# Reshaping a minibinder against thioredoxin

The target was a thioredoxin from Mycoplasmatota, a member of a family of small proteins that carry out thiol–disulfide exchange. The binding site was a patch of loops and neighboring helices that presented aromatic side chains, polar side chains and exposed backbone.

Target sequence: MTVINSSQEFKKTLEENERVLVDFYADWCGPCKMMAPLFEQASKEVTGVTFAKLNVDVVAEVAQEFQIFSIPTTIAFLKGKMVGQPTPGFMPKEQIIKLANTLKSE

Starting binder sequence: DDDADDAEAEAADLIYQYRYLARQLQRMIDNGAITERVIEKVESALEEHNISFREYLRALKGSEYAEELKEGAEYFRSLILRALEKAKSQ

A model of the two together, with the target as the first chain:
């Protein structure tokens, strides 16, 4: 699990990893707290995808860039580009795994 | 009691969601990043929060904290509405 603490770390994560799934969260967010262990479990079950988390209160500029207006929100990246649309709301582990696996298929 | 406690916790989280939305909208305005698509996304998020808010107020009816939670949500909701009005006039 990668923790992104700055815009520079966000860019580096996308540059160094072909397939990235990012959990946008905040410490005050109850559904985010419920999803966090499921996101971490998925990260241990899916290989070839980098799972990262980004606190929107710490890295506000990235949250603004991607127009994160509610949390949790999950965004999938392939070769540094967002794939599809941001996924707002709580996801059970199986849905997180399914989303991560879409980055592995062409 | 467990249902009422869950509703109180979810309502508090919702106040924070409204606050976050207001803050994000204001940042977009301040940075000159407002577009019609941004306005639509903010309005969609606000509508979703409003639906949840009505559900939680219904669940908290009669609670000693219901009015405080209502006032907190209404404060941030009014900030969002005023900011949207200003953004649409640009």
């Amino acid at each position: 699990m990668t923790v992104i603490n700055s815009s520079q770390e966000f860019k580096k994560t996308l540059e160094e990893n072909e397939r990235v799934l990012v959990d946008f969260y905040a410490d005050w967010c109850g559904p985010c707290k419920m999803m966090a262990p499921l996101f971490e479990q998925a990260s241990k079950e899916v290989t070839g995808v980098t799972f990262a988390k980004l606190n929107v209160d710490v890295v506000a500029e990235v949250a603004q860039e991607f127009q994160i207006f509610s949390i949790p929100t999950t965004i999938a990246f392939l070769k540094g580009k967002m794939v599809g649309q941001p996924t707002p709301g709580f996801m059970p582990k199986e849905q997180i795994i399914k989303l991560a696996n879409t980055l592995k298929s062409e | 009691d467990d249902d009422a406690d869950d509703a109180e916790a979810e309502a508090a989280d919702l106040i924070y969601q409204y606050r976050y939305l207001a803050r994000q909208l204001q940042r977009m305005i301040d940075n000159g990043a407002i577009t019609e698509r941004v306005i639509e996304k903010v309005e969609s998020a606000l509508e979703e929060h409003n639906i949840s808010f009505r559900e939680y107020l219904r669940a908290l009816k009669g609670s000693e904290y219901a009015e405080e939670l209502k006032e907190g949500a209404e404060y941030f909701r009014s900030l969002i509405l005023r900011a949207l009005e200003k953004a649409k006039s640009q």

On the target, the site comprised Trp28 to Pro31, the loop residues Val56 and Asp57, the helical residues Ala60, Glu61, Ala63 and Gln64, and a loop from Gln67 to Ile71. The 90-residue binder faced it with helices 1 and 2.

Each trial made one or more swaps in the incumbent, the best design up to that point. All structures and binding changes were predicted by computation, and none was checked by experiment. Residues below belong to the binder unless marked as the target's.

## Trial 1: p.Lys41Asn

Lys41, on helix 2, hydrogen-bonded to target Gln67 and lay against both that residue and target Phe69. For p.Lys41Asn, the predicted binding verdict was favorable, and the variant became the incumbent. Asn41 kept the hydrogen bond and the contact with target Phe69. Its short amide may have served the same purpose as the long lysine with less flexibility to surrender.

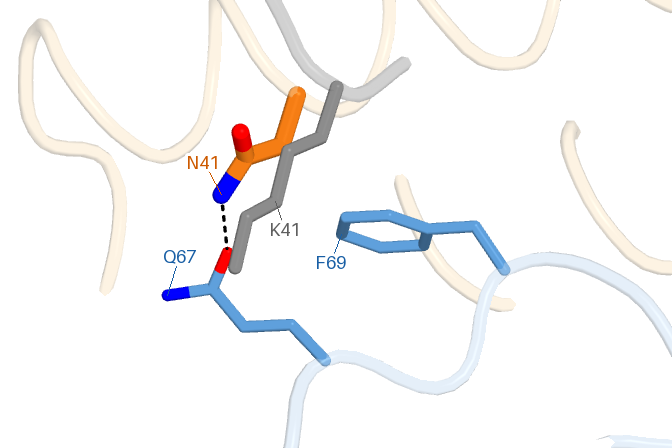
The p.Lys41Asn swap, with the old side chain in gray, the new one in orange, and target Gln67 and Phe69 in blue. Dashes in these pictures mark polar contacts in a single prediction; the text counts only contacts that most of the models share.

## Trial 2: p.Gln17Met + p.Asn31His

On helix 1, Gln17 touched target Ile71 and hydrogen-bonded to its backbone, while Asn31 hydrogen-bonded to target Gln64. Were these swaps adopted, the prediction ran, the target would be held far more weakly, so the incumbent stayed. No reliable binding pose emerged. Disrupted hydrogen bonding was a plausible cause, although the trial could not divide the blame between the swaps.

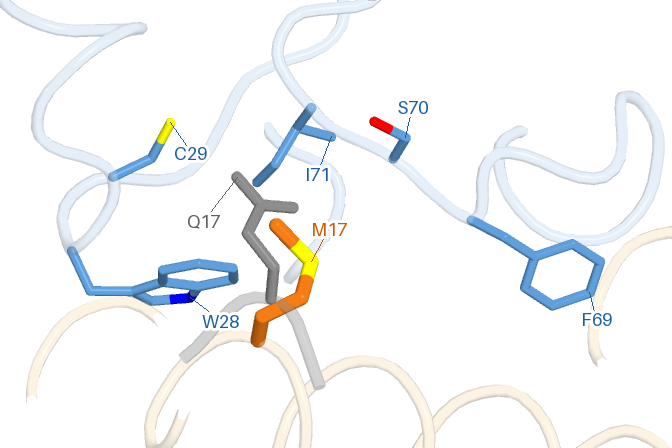
The p.Gln17Met swap beside target Trp28, Ser70 and Ile71.

## Trial 3: p.Ala45Asp

Ala45, on helix 2, only grazed target Phe69. Computationally, the binder carrying p.Ala45Asp bound far less well than the incumbent, and it was discarded. It could not be placed on the target with confidence. A carboxylate is costly to strip of water, and it probably suited the edge of an aromatic ring much less than a small methyl group did.

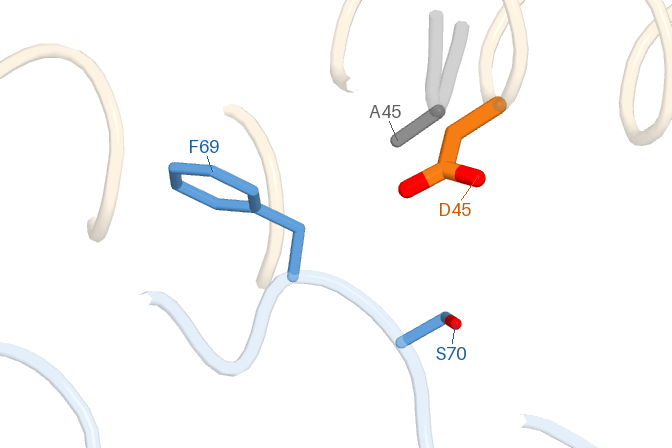
The p.Ala45Asp swap beside target Phe69 and Ser70.

## Trial 4: p.Tyr20Phe + p.Met28Phe

Tyr20, on helix 1, rested on target Trp28, Val56, Phe69 and Ser70 and hydrogen-bonded to the backbone of target Ile68. Farther along, Met28 touched target Gln64 and Phe69. Given both swaps, the model expected essentially unaltered binding, and the incumbent stood.

Phe20 lost the hydrogen bond but added packing against target Ile68 and Ile71, while Phe28 extended its contacts to target Gln67. The tyrosine hydroxyl thus appeared dispensable, though a gain at one position could have masked a loss at the other.

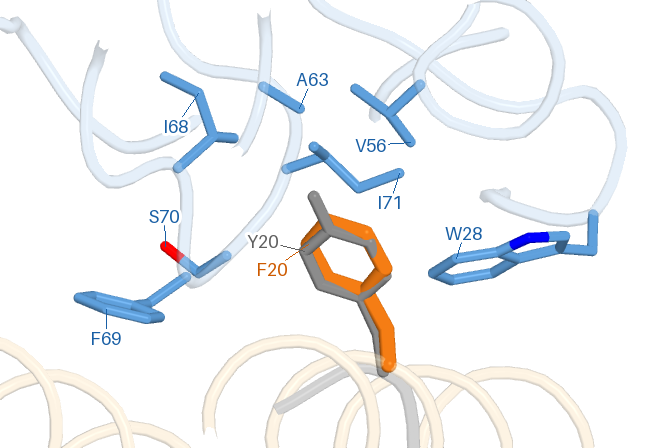
The p.Tyr20Phe swap among target Trp28, Val56 and Ile68 to Ile71.

## Trial 5: p.Asn41Ala

Asn41 hydrogen-bonded to target Gln67 and touched target Phe69. The computed verdict on p.Asn41Ala was unfavorable, so asparagine was retained. Alanine still reached the ring but could not form the hydrogen bond, which suggested that a short side chain alone was insufficient here and that the polar link mattered.

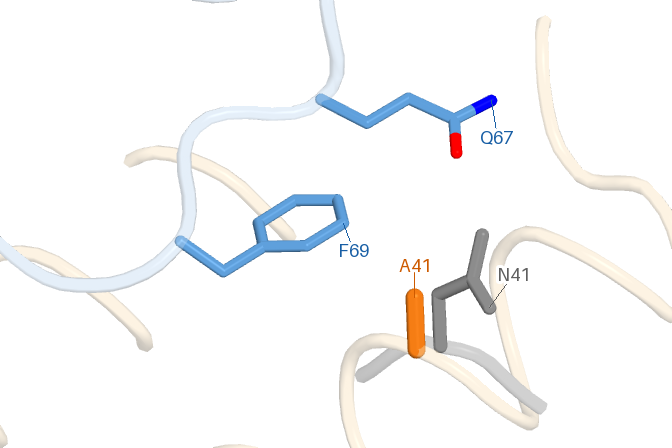
The p.Asn41Ala swap beside target Gln67 and Phe69.

## Trial 6: p.Gln17Ile

Gln17 lay against target Ile71, with its amide bonded to that residue's backbone. With p.Gln17Ile in place, the target was predicted to be held far more weakly, and the swap was dropped.

Ile17 leaned on target Trp28 and made no hydrogen bond. Elsewhere, Asp13 lost target Pro31, and Tyr20 lost target Phe69 and Ser70. New hydrogen bonds from Arg27 to target Gln64 and from His49 to the backbone of target Phe69 did not compensate. The glutamine had probably helped to seat this end of helix 1.

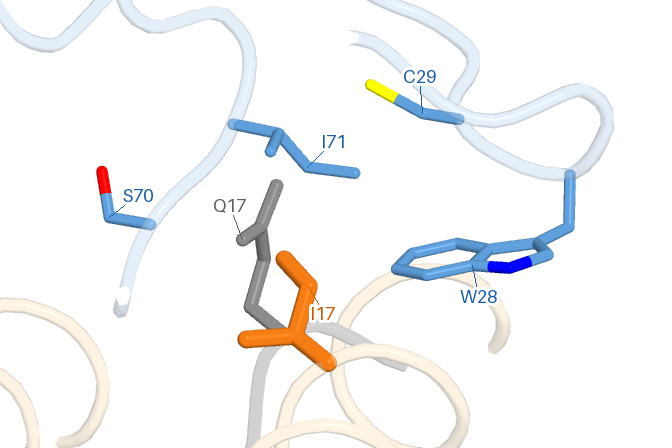
The p.Gln17Ile swap near target Trp28, Cys29, Ser70 and Ile71.

## Trial 7: p.Gln24Asn

Gln24, on helix 1, hydrogen-bonded to the backbone of target Ile68 and pressed against target Phe69. In the computation, the binder carrying p.Gln24Asn compared very unfavorably with the incumbent, which remained. No dependable pose was found. Shorter by one methylene, asparagine may have left a polar group in the interface out of reach of its partner, while offering the ring less nonpolar surface.

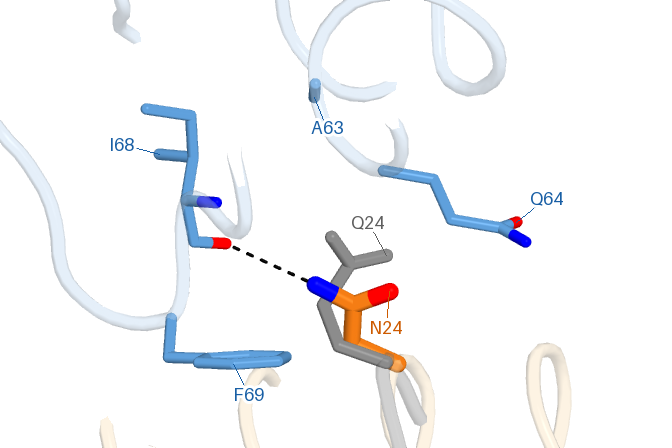
The p.Gln24Asn swap near target Ala63, Gln64, Ile68 and Phe69.

## Trial 8: p.Tyr20Val

Tyr20 spanned target Trp28, Val56, Phe69 and Ser70 and bonded to the backbone of target Ile68. Given p.Tyr20Val, the model expected greatly diminished binding, and tyrosine stayed. The variant had no well-defined position on the target. Valine was probably too short to fill the space, and its branching next to the backbone is also poorly suited to a helix.

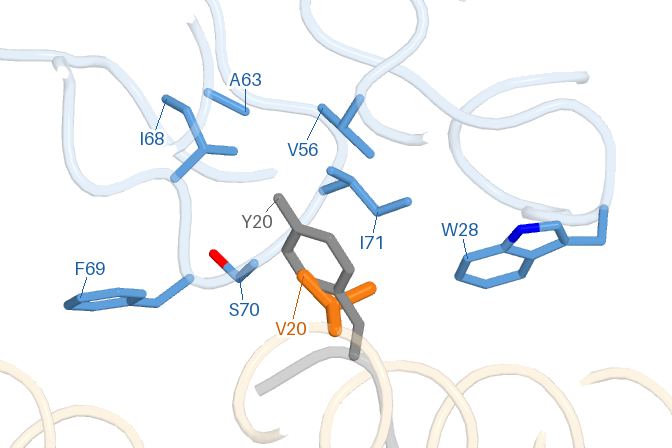
The p.Tyr20Val swap among target Trp28, Val56 and Ile68 to Ile71.

## Trial 9: p.Arg23Leu + p.Met28Ser

On helix 1, Arg23 formed a salt bridge with target Asp57, and Met28 covered target Gln64 and Phe69. For this pair, the predicted verdict was strongly unfavorable, and neither swap was kept.

Leu23 made no lasting contact, and Ser28 traded the methionine's packing for a hydrogen bond to target Gln64. Val38 gained contacts with target Gln67 and Phe69. The missing salt bridge, the missing nonpolar bulk or both could have caused the decline.

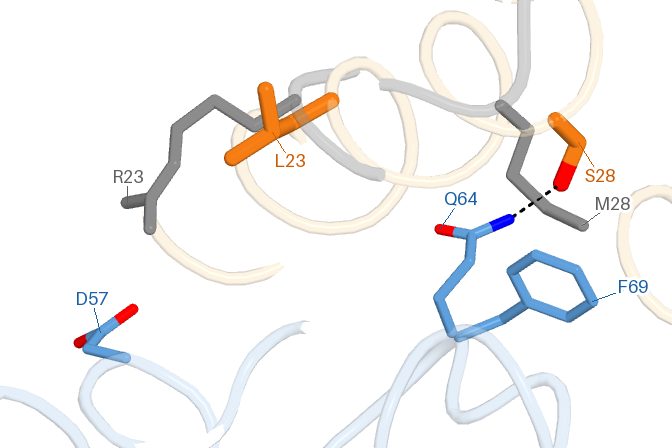
The p.Arg23Leu + p.Met28Ser swaps with target Asp57, Gln64 and Phe69.

## Trial 10: p.Gln17Phe

Gln17 engaged target Ile71 through packing and a backbone hydrogen bond. Had p.Gln17Phe been adopted, the modelled hold on the target would have been far weaker, so the incumbent was unchanged.

Phe17 touched target Trp28 and Phe69, and Gln24 gained target Gln64, but Asp13 and Tyr20 lost the same contacts as in trial 6. Methionine, isoleucine and phenylalanine all lacked the amide, which suggested that hydrophobic contact could not replace its hydrogen bond.

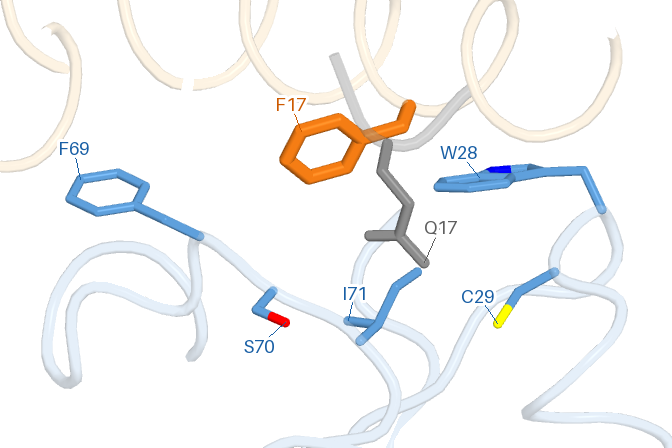
The p.Gln17Phe swap near target Trp28, Phe69 and Ile71.

## Trial 11: p.Tyr20His + p.Asn31Tyr

Tyr20 sat between target Trp28, Val56 and the Ile68 to Ser70 stretch, while Asn31 hydrogen-bonded to target Gln64. Computationally, the binder carrying both swaps bound much more poorly than the incumbent and was set aside. Its pose was too uncertain to interpret. Histidine may have been too polar for its surroundings, or tyrosine too large to replace the asparagine, but neither effect was isolated.

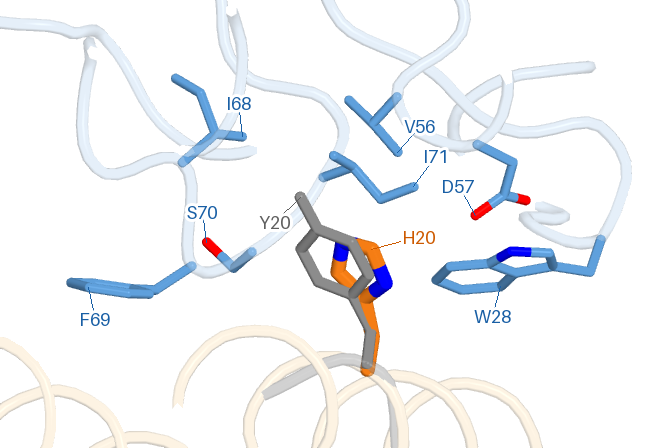
The p.Tyr20His swap, laid onto the earlier design's pose, among target Trp28, Val56 and Ile68 to Ile71.

## Trial 12: p.Arg23Lys

Arg23 was paired with target Asp57 in a salt bridge. Given p.Arg23Lys, the expected binding was diminished, and arginine was kept. Lys23 scarcely reached the aspartate, and Tyr20 lost target Ser70. Because the charge was conserved, the likely explanation lay in arginine's longer reach and its flat guanidinium group, which pairs well with a carboxylate.

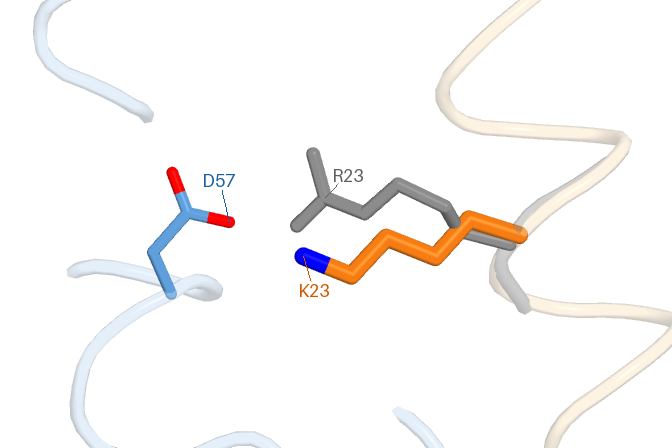
The p.Arg23Lys swap opposite target Asp57.

## Trial 13: p.Gln24Leu

Gln24 touched target Phe69 and hydrogen-bonded to the backbone of target Ile68. The computed verdict on p.Gln24Leu was favorable, and the swap joined Asn41 in a new incumbent.

Leu24 gave up the hydrogen bond and nestled against target Gln64 and Phe69. Arg27 gained a hydrogen bond to target Gln64, while Tyr20 lost target Ser70. Read alongside trial 7, this suggested that nonpolar packing was worth more here than the backbone bond, and that asparagine had supplied neither well.

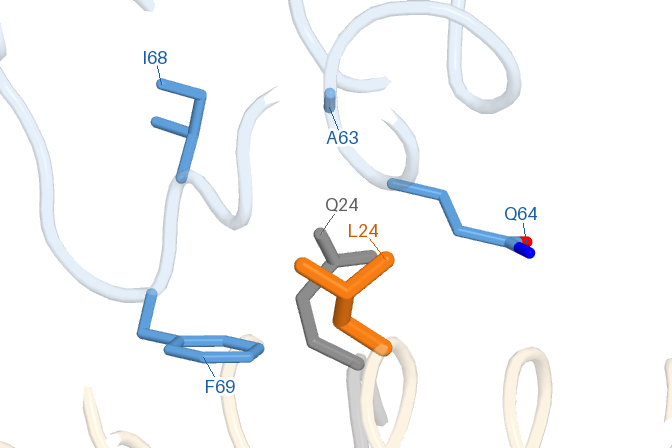
The p.Gln24Leu swap near target Ala63, Gln64, Ile68 and Phe69.

## Trial 14: p.Leu21Ile + p.Leu24Met

Both helix 1 leucines touched target Phe69, and Leu24 also met target Gln64. Were the pair adopted, the target was expected to be held more weakly, so the leucines stayed. Ile21 and Met24 preserved those contacts, Met24 added target Ala63, and Val38 added target Gln67. The contacts did not explain the decline, although isoleucine's branching or methionine's flexibility might have carried a cost.

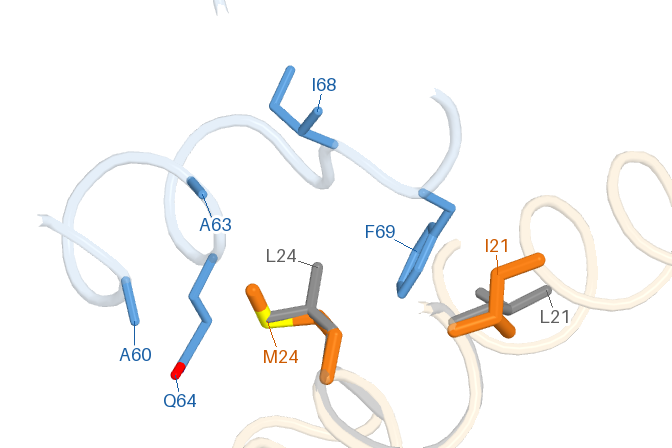
The p.Leu21Ile + p.Leu24Met swaps near target Ala63, Gln64 and Phe69.

## Trial 15: p.Arg19Leu

Arg19, on helix 1, merely brushed target Trp28. In the computation, the binder carrying p.Arg19Leu bound far less well than the incumbent and was not carried forward. Leu19 had no persistent contact with the target. So small a change in contacts did not account for so large an effect, and any role for the lost charge remained conjecture.

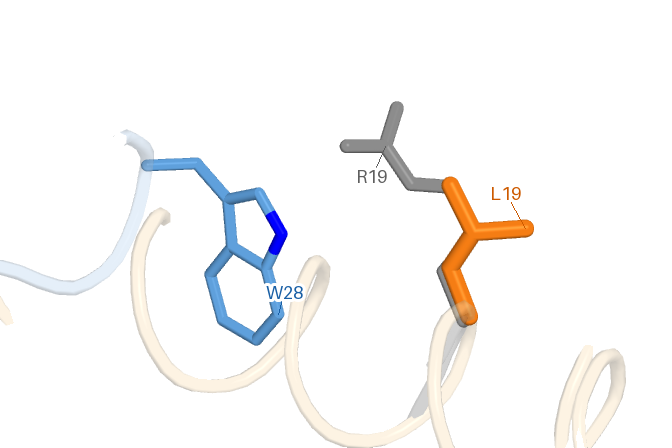
The p.Arg19Leu swap beside target Trp28.

## Trial 16: p.Tyr16Gly + p.Tyr20Leu

Tyr16, on helix 1, rested on target Trp28. Tyr20 touched target Trp28, Val56, Ile68 and Phe69 and still bonded to the backbone of target Ile68. Given both swaps, the model expected improved binding, and the variant became the incumbent.

Gly16 hardly met target Trp28, while Leu20 fitted against target Trp28, Val56, Ser70 and Ile71. Leu24 gained target Ala63, Ala45 settled on target Phe69, and His49 hydrogen-bonded to that residue's backbone. Removing bulk may have let both helices sit closer, with leucine retaining a reach that valine lacked. Neither swap could be credited alone.

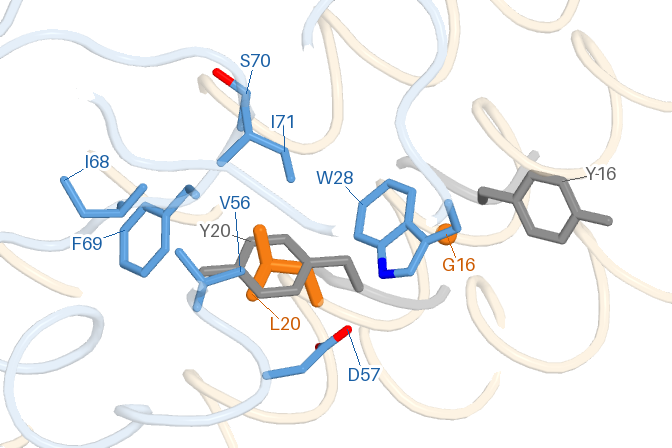
The p.Tyr16Gly + p.Tyr20Leu swaps among target Trp28, Val56 and Ile68 to Ile71.

## Trial 17: p.Val42Ala

Val42, on helix 2, lay against target Phe69. For p.Val42Ala, the predicted verdict was neutral, and the incumbent kept its valine. Ala42 still touched the ring, and Met28 gained target Gln67, so valine's extra methyl groups appeared to contribute little.

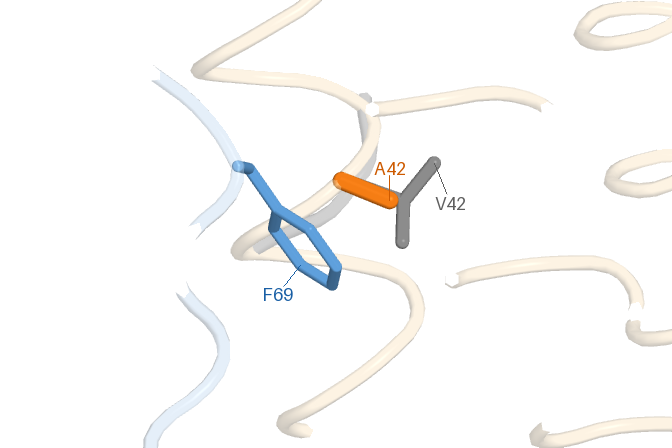
The p.Val42Ala swap beside target Phe69.

## The resulting design

The best design came from trial 16 and carried p.Tyr16Gly + p.Tyr20Leu + p.Gln24Leu + p.Lys41Asn. It was predicted to bind far better than the starting design, and its interface was modelled with confidence.

Final binder sequence: DDDADDAEAEAADLIGQYRLLARLLQRMIDNGAITERVIENVESALEEHNISFREYLRALKGSEYAEELKEGAEYFRSLILRALEKAKSQ

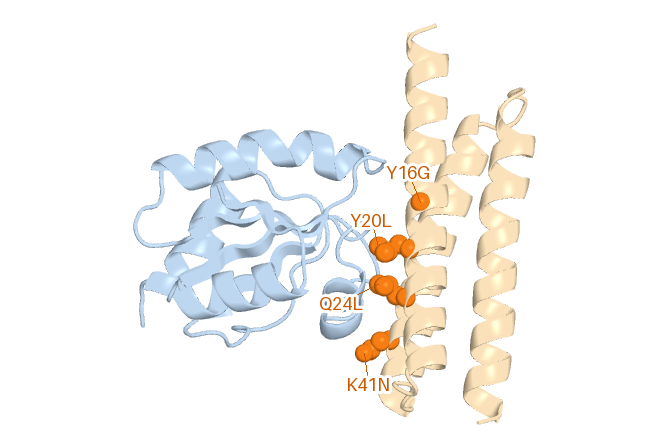
The whole final complex, with the target in pale blue, the binder in pale orange, and side chains that differ from the start as orange spheres.

## What this target wanted from a binder

The predictions favored a nonpolar center built from moderately sized side chains. Leu20, introduced together with Gly16, lay between target Trp28, Val56 and Ile71. Leu21, Leu24, Met28, Val42 and Ala45 surrounded target Phe69, with alanine serving about as well as valine at position 42.

Around that center, they favored polar groups of the appropriate reach: glutamine at 17 for the backbone of target Ile71, arginine at 23 for target Asp57, and asparagine at 41 for target Gln67. Arginine was also preferred to leucine at 19, for unclear reasons. Arg27 and Asn31 bonded to target Gln64, and His49 to the backbone of target Phe69, but their individual worth was not tested.

The predictions disfavored hydrophobic replacements at 17, valine at 20, lysine at 23, asparagine at 24, alanine at 41 and aspartate at 45. Chemical resemblance was therefore a poor guide, since conservative swaps at 23 and 24 weakened predicted binding. The favored design gave up the backbone hydrogen bonds from positions 20 and 24 for leucine packing and preserved the polar links from 17, 23 and 41.